# Designing a nanobody against a DUF4258 domain-containing protein

The target is a DUF4258 domain-containing protein from Sorangium cellulosum.

Target sequence: MAAVLAEPLAPPAAKALILDTLANGEVTFSNHALDEMSKEDPDITEEEVFAVLRGGIVEPAEFRSGSWRYRVRAMGVYVVIAFRSEIRVKVVTAWRVRR

Starting nanobody, numbered sequentially rather than by an antibody scheme: QVQLQESGGGLVAAGGSLRLSCAASGNTKSIRTVGWYRQAPGKERELVASIPLFFEIIYADSVKGRFTISRDNAKNTVYLAMASLKPEDTAVYYCAAAVSYVFGPSSLLEEKYDYWGQGTQVTVSS

Modelled complex:
């Protein structure tokens, strides 16, 4: 049985869990995330999102729409994720920083 | 809605080779991970190989060095090349696909896969 995830996680703990999920778990993309990524110029690719999650800086958690959300930023891109378990991450949205 | 169709199974002598194909149709752009599983008589289904898009291929220890998973995106087809076949490889081989990226030990969890083929029999005679 997986342990219950105690949220919110501080940024270093969230980063560690993201990295562990990328090695051992599961990542899904919401339809909203895919739609928002395709509206960017150029499109944000799923490969870019993984690069941001791997190398990016995690900001403090925010509670939105019934779950804790974590913004991760790198390379002029923001990615928002939610943890669905200790081994599952959902990509909620992503966008490019303008300017 | 994804449909998976395996082909390439059959009877082969020990030491021989086969190549299995898993052709996907329907909403194939949604697929991010494909795996091959097998089930021998009286045993639980087990992972053989998994190939997530953009990420490292995973093999069961029992098939490393003998089996190769590969992907042809233009044909929406994943292959399992099986060489140096042994009687212990006798099983029904299933193709499975997930709409998520499934990494490492999570690839062993059948519930992570959203679509399954009907299976193809591989029989390795002594």
């Amino acid at each position: 049985m997986a342990a219950v995830l105690a949220e919110p996680l501080a940024p270093p703990a969230a980063k560690a869990l993201i990295l562990d999920t990328l090695a051992n778990g599961e990542v899904t993309f919401s339809n909203h995330a895919l739609d928002e990524m395709s509206k960017e110029d150029p499109d944000i690719t799923e490969e870019e999102v993984f690069a941001v999650l791997r190398g990016g800086i995690v900001e403090p958690a925010e509670f939105r729409s019934g779950s804790w959300r974590y913004r991760v930023r790198a390379m002029g891109v923001y990615v928002v994720i939610a943890f669905r378990s200790e081994i599952r991450v959902k990509v909620v949205t992503a966008w490019r920083v303008r300017r | 809605q994804v449909q998976l169709q395996e082909s390439g199974g059959g009877l082969v002598a020990a030491g021989g080779s086969l190549r299995l194909s898993c052709a996907a149709s329907g909403n194939t752009k949604s697929i991010r991970t494909v795996g091959w599983y097998r089930q021998a008589p009286g045993k639980e289904r087990e992972l053989v190989a998994s190939i997530p898009l953009f990420f490292e291929i995973i093999y069961a220890d029992s098939v490393k060095g003998r089996f190769t998973i590969s992907r042809d995106n233009a044909k929406n087809t994943v292959y399992l090349a099986m060489a140096s076949l042994k009687p212990e490889d006798t099983a029904v081989y299933y193709c499975a696909a997930a709409v998520s990226y499934v990494f490492g030990p999570s690839s062993l969890l059948e519930e992570k896969y959203d679509y399954w083929g009907q299976g193809t029999q591989v029989t390795v005679s002594s």

All structures and binding changes here are computed predictions, not laboratory observations.

## 1. What does p.Ser106Ala do to the starting nanobody?

This replacement is predicted to be tolerated. Ser106, in the binder's CDR3 loop, hydrogen-bonds to the backbone of target Asn24 and rests against Gly25. Alanine has no hydroxyl and keeps only the Gly25 contact, so the bond appears dispensable. With nothing gained, the starting design remains the parent sequence, the best so far and the basis for the next mutant.

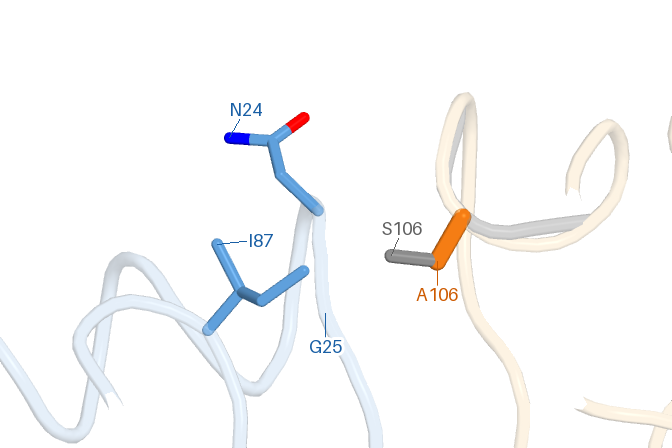
Binder replacement p.Ser106Ala near target Asn24, Gly25 and Ile87, with the old side chain gray, the new one orange and target residues blue. In every panel, a dashed line is a polar contact in that particular model; the text goes by what most predictions agree on, which may be fewer bonds.

## 2. How does p.Ser100Pro + p.Tyr101Val fare?

Computed binding goes down sharply. In the parent's CDR3, Ser100 hydrogen-bonds to target Glu26 and touches Thr28. Tyr101 pairs its backbone with target Val27, lies against Phe29, Glu46 and Phe50, and hydrogen-bonds to Glu46.

The mutant cannot be placed reliably on the target. Proline restricts the backbone and valine lacks tyrosine's reach, but this pair cannot show which matters more.

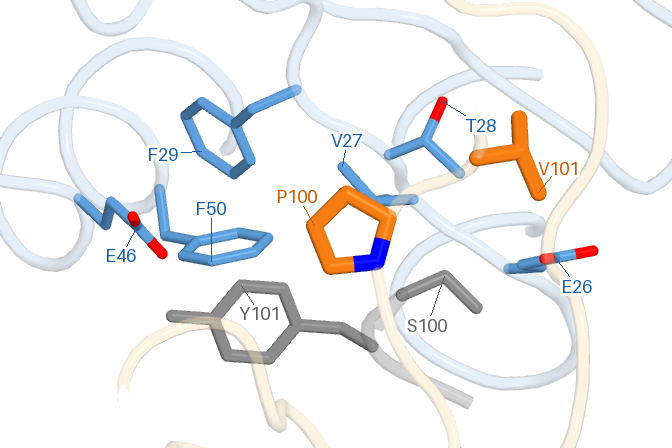
Replacements p.Ser100Pro + p.Tyr101Val, laid onto the parent's pose, with target Glu26, Val27, Thr28, Phe29, Glu46 and Phe50.

## 3. What follows from p.Phe103Trp?

It is predicted to be severely damaging. The binder's Phe103, in CDR3, nestles among target Leu22, Asn24, Gly25, Val27 and Phe50, and shares a backbone hydrogen bond with Gly25. With tryptophan, no dependable binding position emerges. Its double ring may be too bulky for this spot.

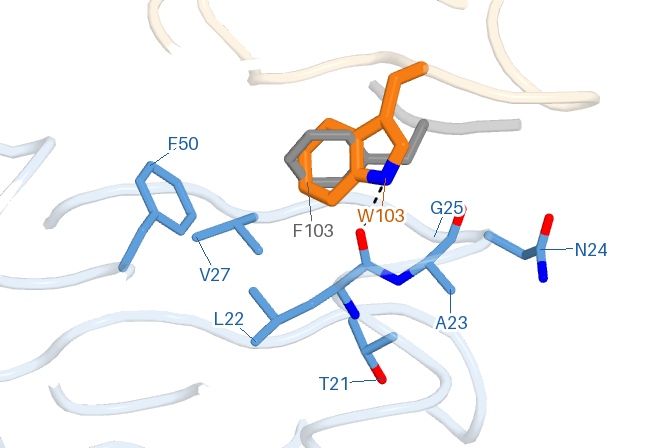
Replacement p.Phe103Trp with target residues including Leu22, Gly25, Val27 and Phe50.

## 4. What is the effect of p.Tyr101Ile?

Isoleucine is predicted to weaken binding greatly, and the mutant's placement is uncertain. Although hydrophobic, it offers neither a flat ring for target Phe29 and Phe50 nor a hydroxyl for Glu46. Losing Tyr101 is thus enough to cause a large predicted loss, even with the binder's Ser100 intact.

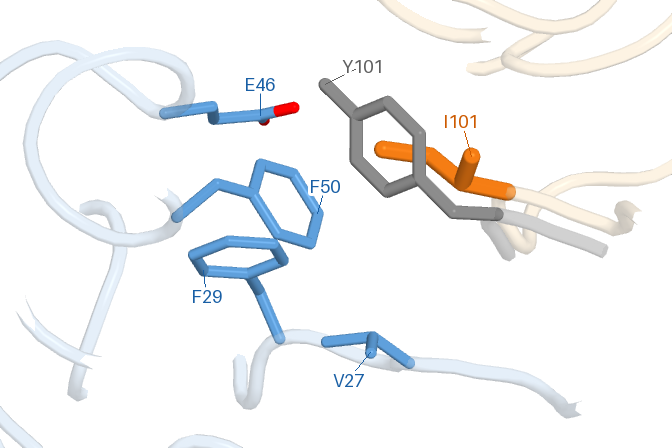
Replacement p.Tyr101Ile with target Val27, Phe29, Glu46 and Phe50.

## 5. What happens with p.Tyr101Asn?

Computed binding drops steeply, again without a trustworthy model of the complex. Asparagine can donate hydrogen bonds, but it is probably too short and polar to cover the target's phenylalanines while reaching Glu46. Tyrosine seems to suit this site by combining a broad ring with a polar tip.

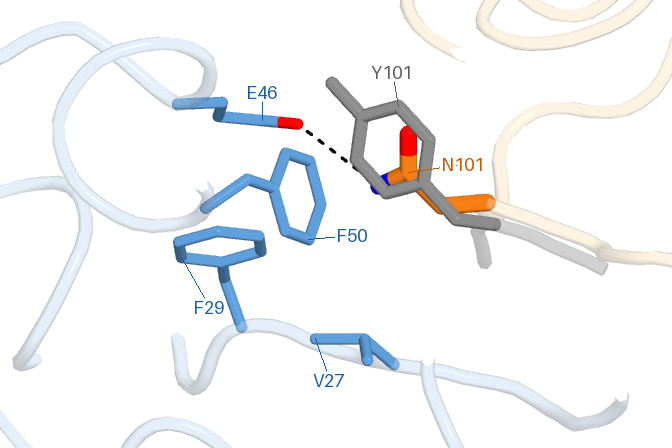
Replacement p.Tyr101Asn with target Val27, Phe29, Glu46 and Phe50.

## 6. How does the design respond to p.Pro105Asn?

The replacement is predicted to be advantageous. Pro105, in CDR3, simply leans against target Asn24. Asparagine keeps that contact and adds hydrogen bonds to Asn24 from both its side chain and its backbone. Proline has no backbone NH to donate, so removing it may be part of the benefit. This mutant becomes the parent sequence.

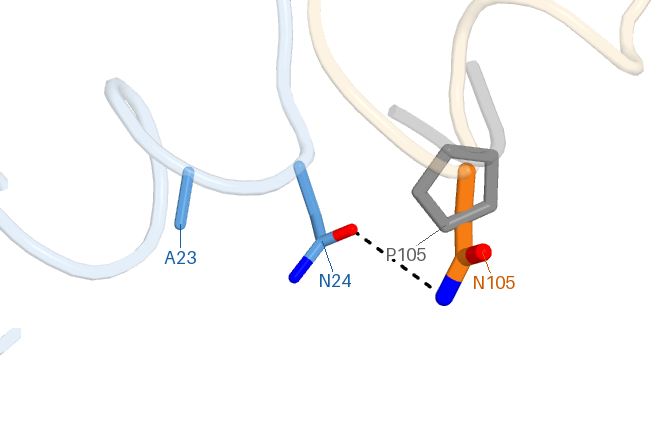
Replacement p.Pro105Asn with target Ala23 and Asn24.

## 7. What does p.Asn105Leu + p.Lys112Leu change?

Computed binding goes up. Leu105 loses the side-chain hydrogen bond to target Asn24 but keeps the backbone bond and the packing. At 112, also in CDR3, leucine gives up lysine's salt bridge to target Glu26 while still lying against it. The binder's Phe103 also loses contact with Asn24, and Ser106 loses a backbone bond to it.

These losses do not explain the gain, and neither leucine can be credited separately. Both are carried into the parent sequence.

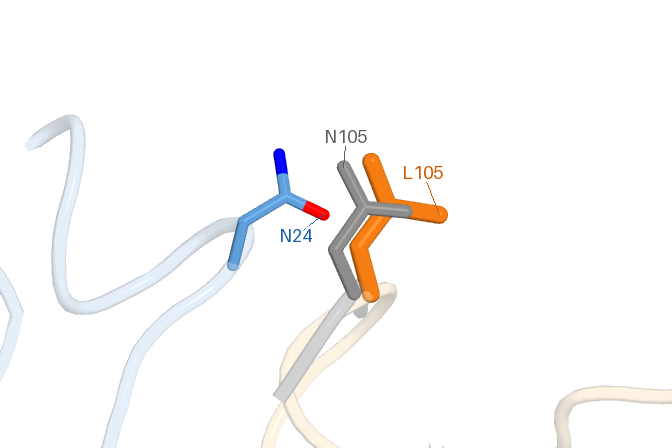
Replacement p.Asn105Leu with target Asn24.

## 8. What comes of p.Arg32Phe?

It is predicted to be highly damaging. The binder's Arg32, in CDR1, forms a salt bridge with Glu46 on a target helix. Phenylalanine cannot pair with a carboxylate, and the mutant has no reliable placement. This charge pair seems to matter more than the one given up at Glu26.

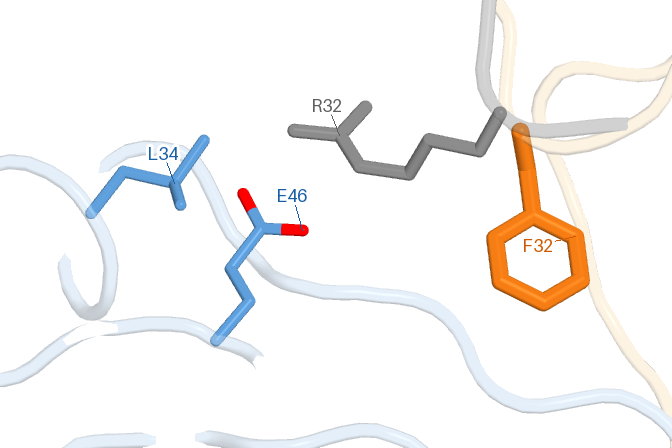
Replacement p.Arg32Phe, laid onto the parent's pose, with target Leu34 and Glu46.

## 9. How does p.Gly104Asp affect the design?

Aspartate is predicted to weaken binding substantially. Gly104, in CDR3, only grazes target Ala23 and Asn24, and aspartate just brushes Asn24. The larger changes involve its binder neighbors: Phe103 leaves target Val27, Leu105 loses its backbone bond to Asn24, and Ser106 leaves Gly25. Glycine may allow a backbone shape that positions them all.

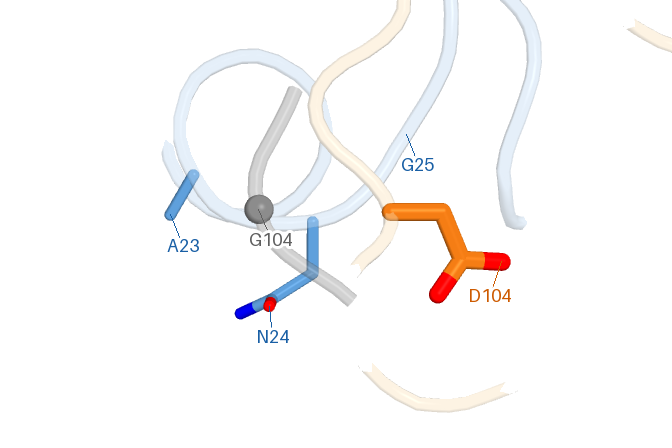
Replacement p.Gly104Asp with target Ala23, Asn24 and Gly25.

## 10. What is the result of p.Phe103Leu?

Leucine is predicted to strengthen binding. It keeps the contact with target Leu22 and the backbone bond to Gly25, but gives up phenylalanine's packing against Gly25, Val27 and Phe50. Meanwhile the binder's Phe55, in CDR2, gains contact with Leu22. A smaller hydrophobic side chain may let the loops settle more comfortably. Leu103 joins the parent sequence.

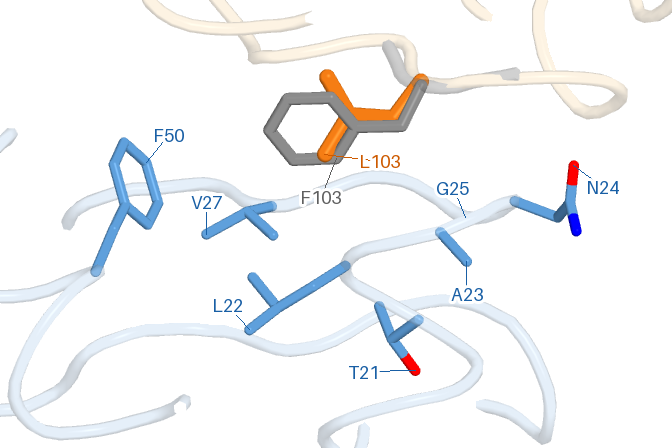
Replacement p.Phe103Leu with target residues including Leu22, Gly25, Val27 and Phe50.

## 11. What does p.Ser100Ala do?

Computed binding stays about level. Alanine loses serine's hydrogen bond to target Glu26 but still sits against that residue. The bond may be worth little because water can satisfy the same groups. The parent sequence keeps serine.

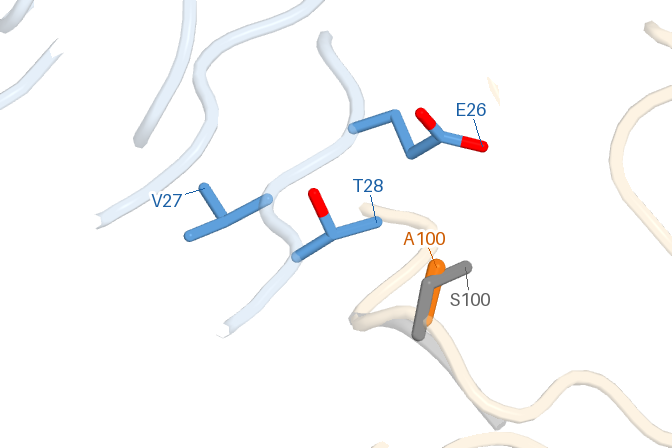
Replacement p.Ser100Ala with target Glu26, Val27 and Thr28.

## 12. How does p.Phe54Asn fare?

This replacement is predicted to be tolerated. The binder's Phe54, in CDR2, rests against target Glu47, whereas asparagine hydrogen-bonds to it. Neighboring Phe55 loses its contact with target Leu22. The new bond may offset the lost packing, or these contacts may all be minor. The parent sequence is unchanged.

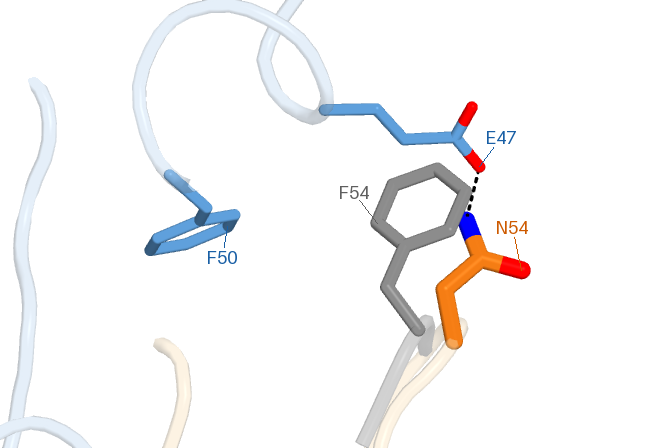
Replacement p.Phe54Asn with target Glu47 and Phe50.

## 13. What happens with p.Gly104Glu?

Computed binding falls a long way. Glutamate makes fuller contact with target Asn24 than glycine does, but the binder's Leu105 loses both its packing and its backbone bond there. Ser106 also loses the hydrogen bond it now makes to the backbone of target Gly25. As with aspartate, a side chain at 104 appears to displace its neighbors.

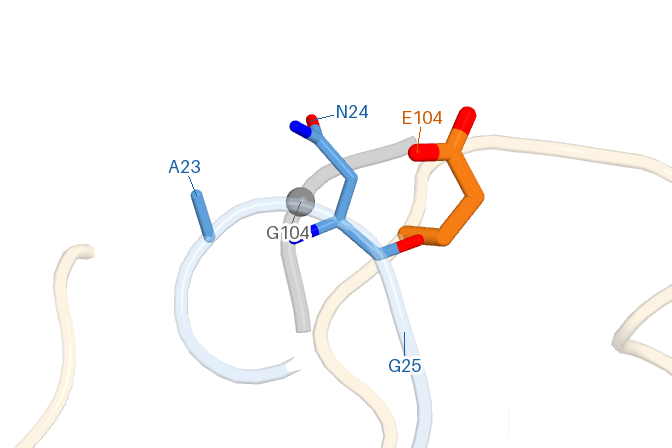
Replacement p.Gly104Glu with target Ala23, Asn24 and Gly25.

## 14. What is the effect of p.Phe54Trp + p.Leu103Tyr?

The pair is predicted to be strongly damaging. Trp54 lies against target Glu47, as phenylalanine does. Tyr103 keeps the Leu22 contact and Gly25 backbone bond, and also reaches target Phe50. The binder's Ser106 gains a bond to the Asn24 backbone, while Phe55 leaves Leu22.

Crowding at 103 would fit the earlier results, but Trp54 could also be responsible.

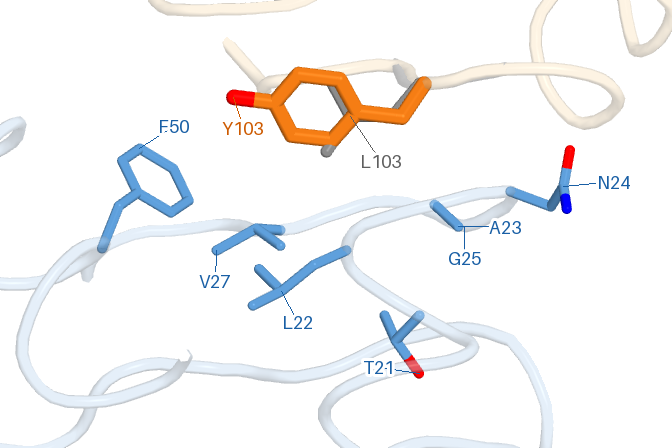
Replacement p.Leu103Tyr with target residues including Leu22, Gly25, Val27 and Phe50.

## 15. What follows from p.Leu103Trp?

Tryptophan is predicted to weaken binding severely. It keeps the Gly25 backbone bond, touches target Thr21, Leu22, Ala23, Val27 and Phe50, and hydrogen-bonds to the backbone of the first three. The binder's Ser100 gains contact with target Thr28, and Ser106 shifts its bond from Gly25 to Asn24.

However, binder Phe55 leaves Leu22 and Leu105 no longer lies against Asn24. The large ring seems to make its contacts at the expense of the surrounding fit.

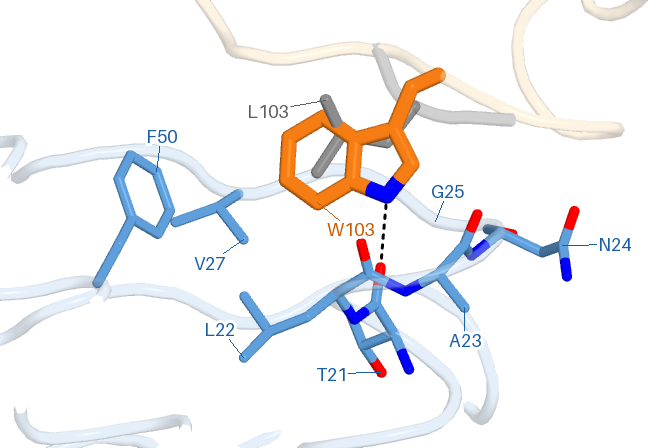
Replacement p.Leu103Trp with target residues including Thr21, Leu22, Ala23, Val27 and Phe50.

## 16. What does p.Gly104Lys change?

Computed binding goes down heavily. Lysine settles against target Asn24 and costs the same contacts as glutamate: binder Leu105 loses its hold on Asn24, and Ser106 its bond to Gly25. Since opposite charges behave alike, the likelier problem is the loss of glycine's small size or backbone freedom.

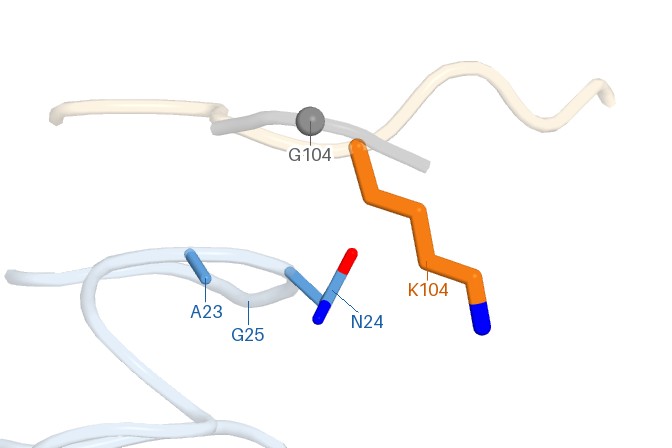
Replacement p.Gly104Lys with target Ala23, Asn24 and Gly25.

## 17. How does the design respond to p.Leu103Arg?

Arginine is predicted to be damaging, though less so than tryptophan. It keeps the Gly25 backbone bond, runs along target Leu22, Ala23 and Asn24, and hydrogen-bonds to the Leu22 backbone. The binder's Ser106 gains a backbone bond with Asn24, but Phe55 loses contact with Leu22. A long, charged side chain with no salt-bridge partner probably suits this largely nonpolar spot poorly.

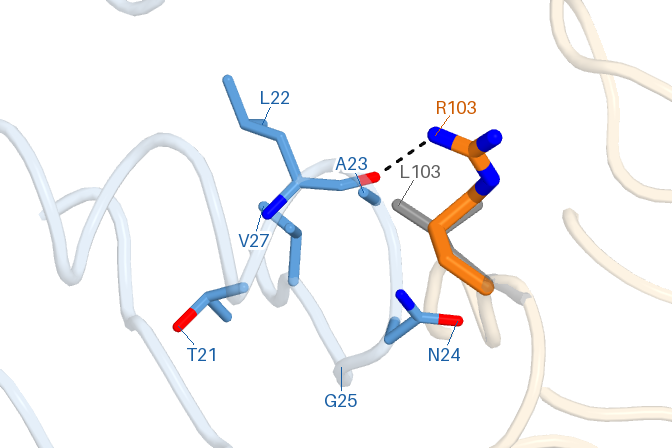
Replacement p.Leu103Arg with target residues including Leu22, Ala23, Asn24 and Gly25.

## The best design and what this target wants

The best design is mutant 10, which differs from the start by p.Phe103Leu + p.Pro105Leu + p.Lys112Leu. It is predicted to bind far more strongly than the starting nanobody, with a confidently modelled interface.

Final sequence: QVQLQESGGGLVAAGGSLRLSCAASGNTKSIRTVGWYRQAPGKERELVASIPLFFEIIYADSVKGRFTISRDNAKNTVYLAMASLKPEDTAVYYCAAAVSYVLGLSSLLEELYDYWGQGTQVTVSS

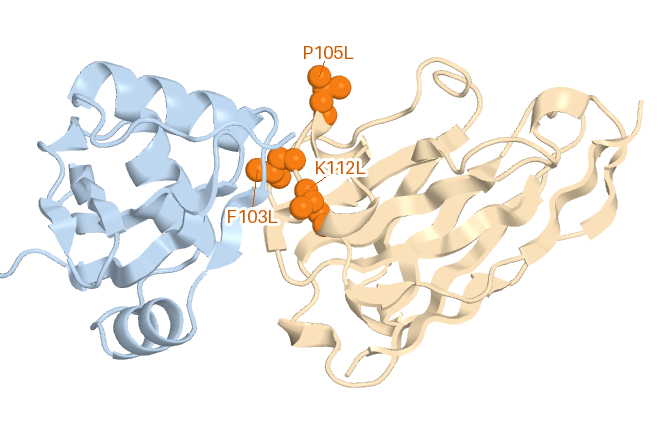
The whole final complex, with the target pale blue, the binder pale orange and the side chains that differ from the start as orange spheres.

The predictions favor a CDR3 that follows the target from Asn24 to Val27, held by backbone hydrogen bonds from binder positions 101, 103 and 105. They favor tyrosine at 101, covering target Phe29 and Phe50 and bonding to Glu46, and arginine at 32, pairing with that same glutamate.

At binder position 103, a medium-sized hydrophobic side chain against target Leu22 does best, with glycine beside it at 104. Position 105 does better as asparagine than as proline, and the leucines at 105 and 112 are favored as a pair. Positions 54, 100 and 106 are more forgiving, each accepting the single replacement tried. Phe55 lies against target Leu22 and Phe50 but is never varied.

The predictions argue against shorter side chains at 101, phenylalanine in place of Arg32, tryptophan or arginine at 103, and side chains of either charge at 104. Extra contacts are not favored when they disturb the fit of neighboring residues.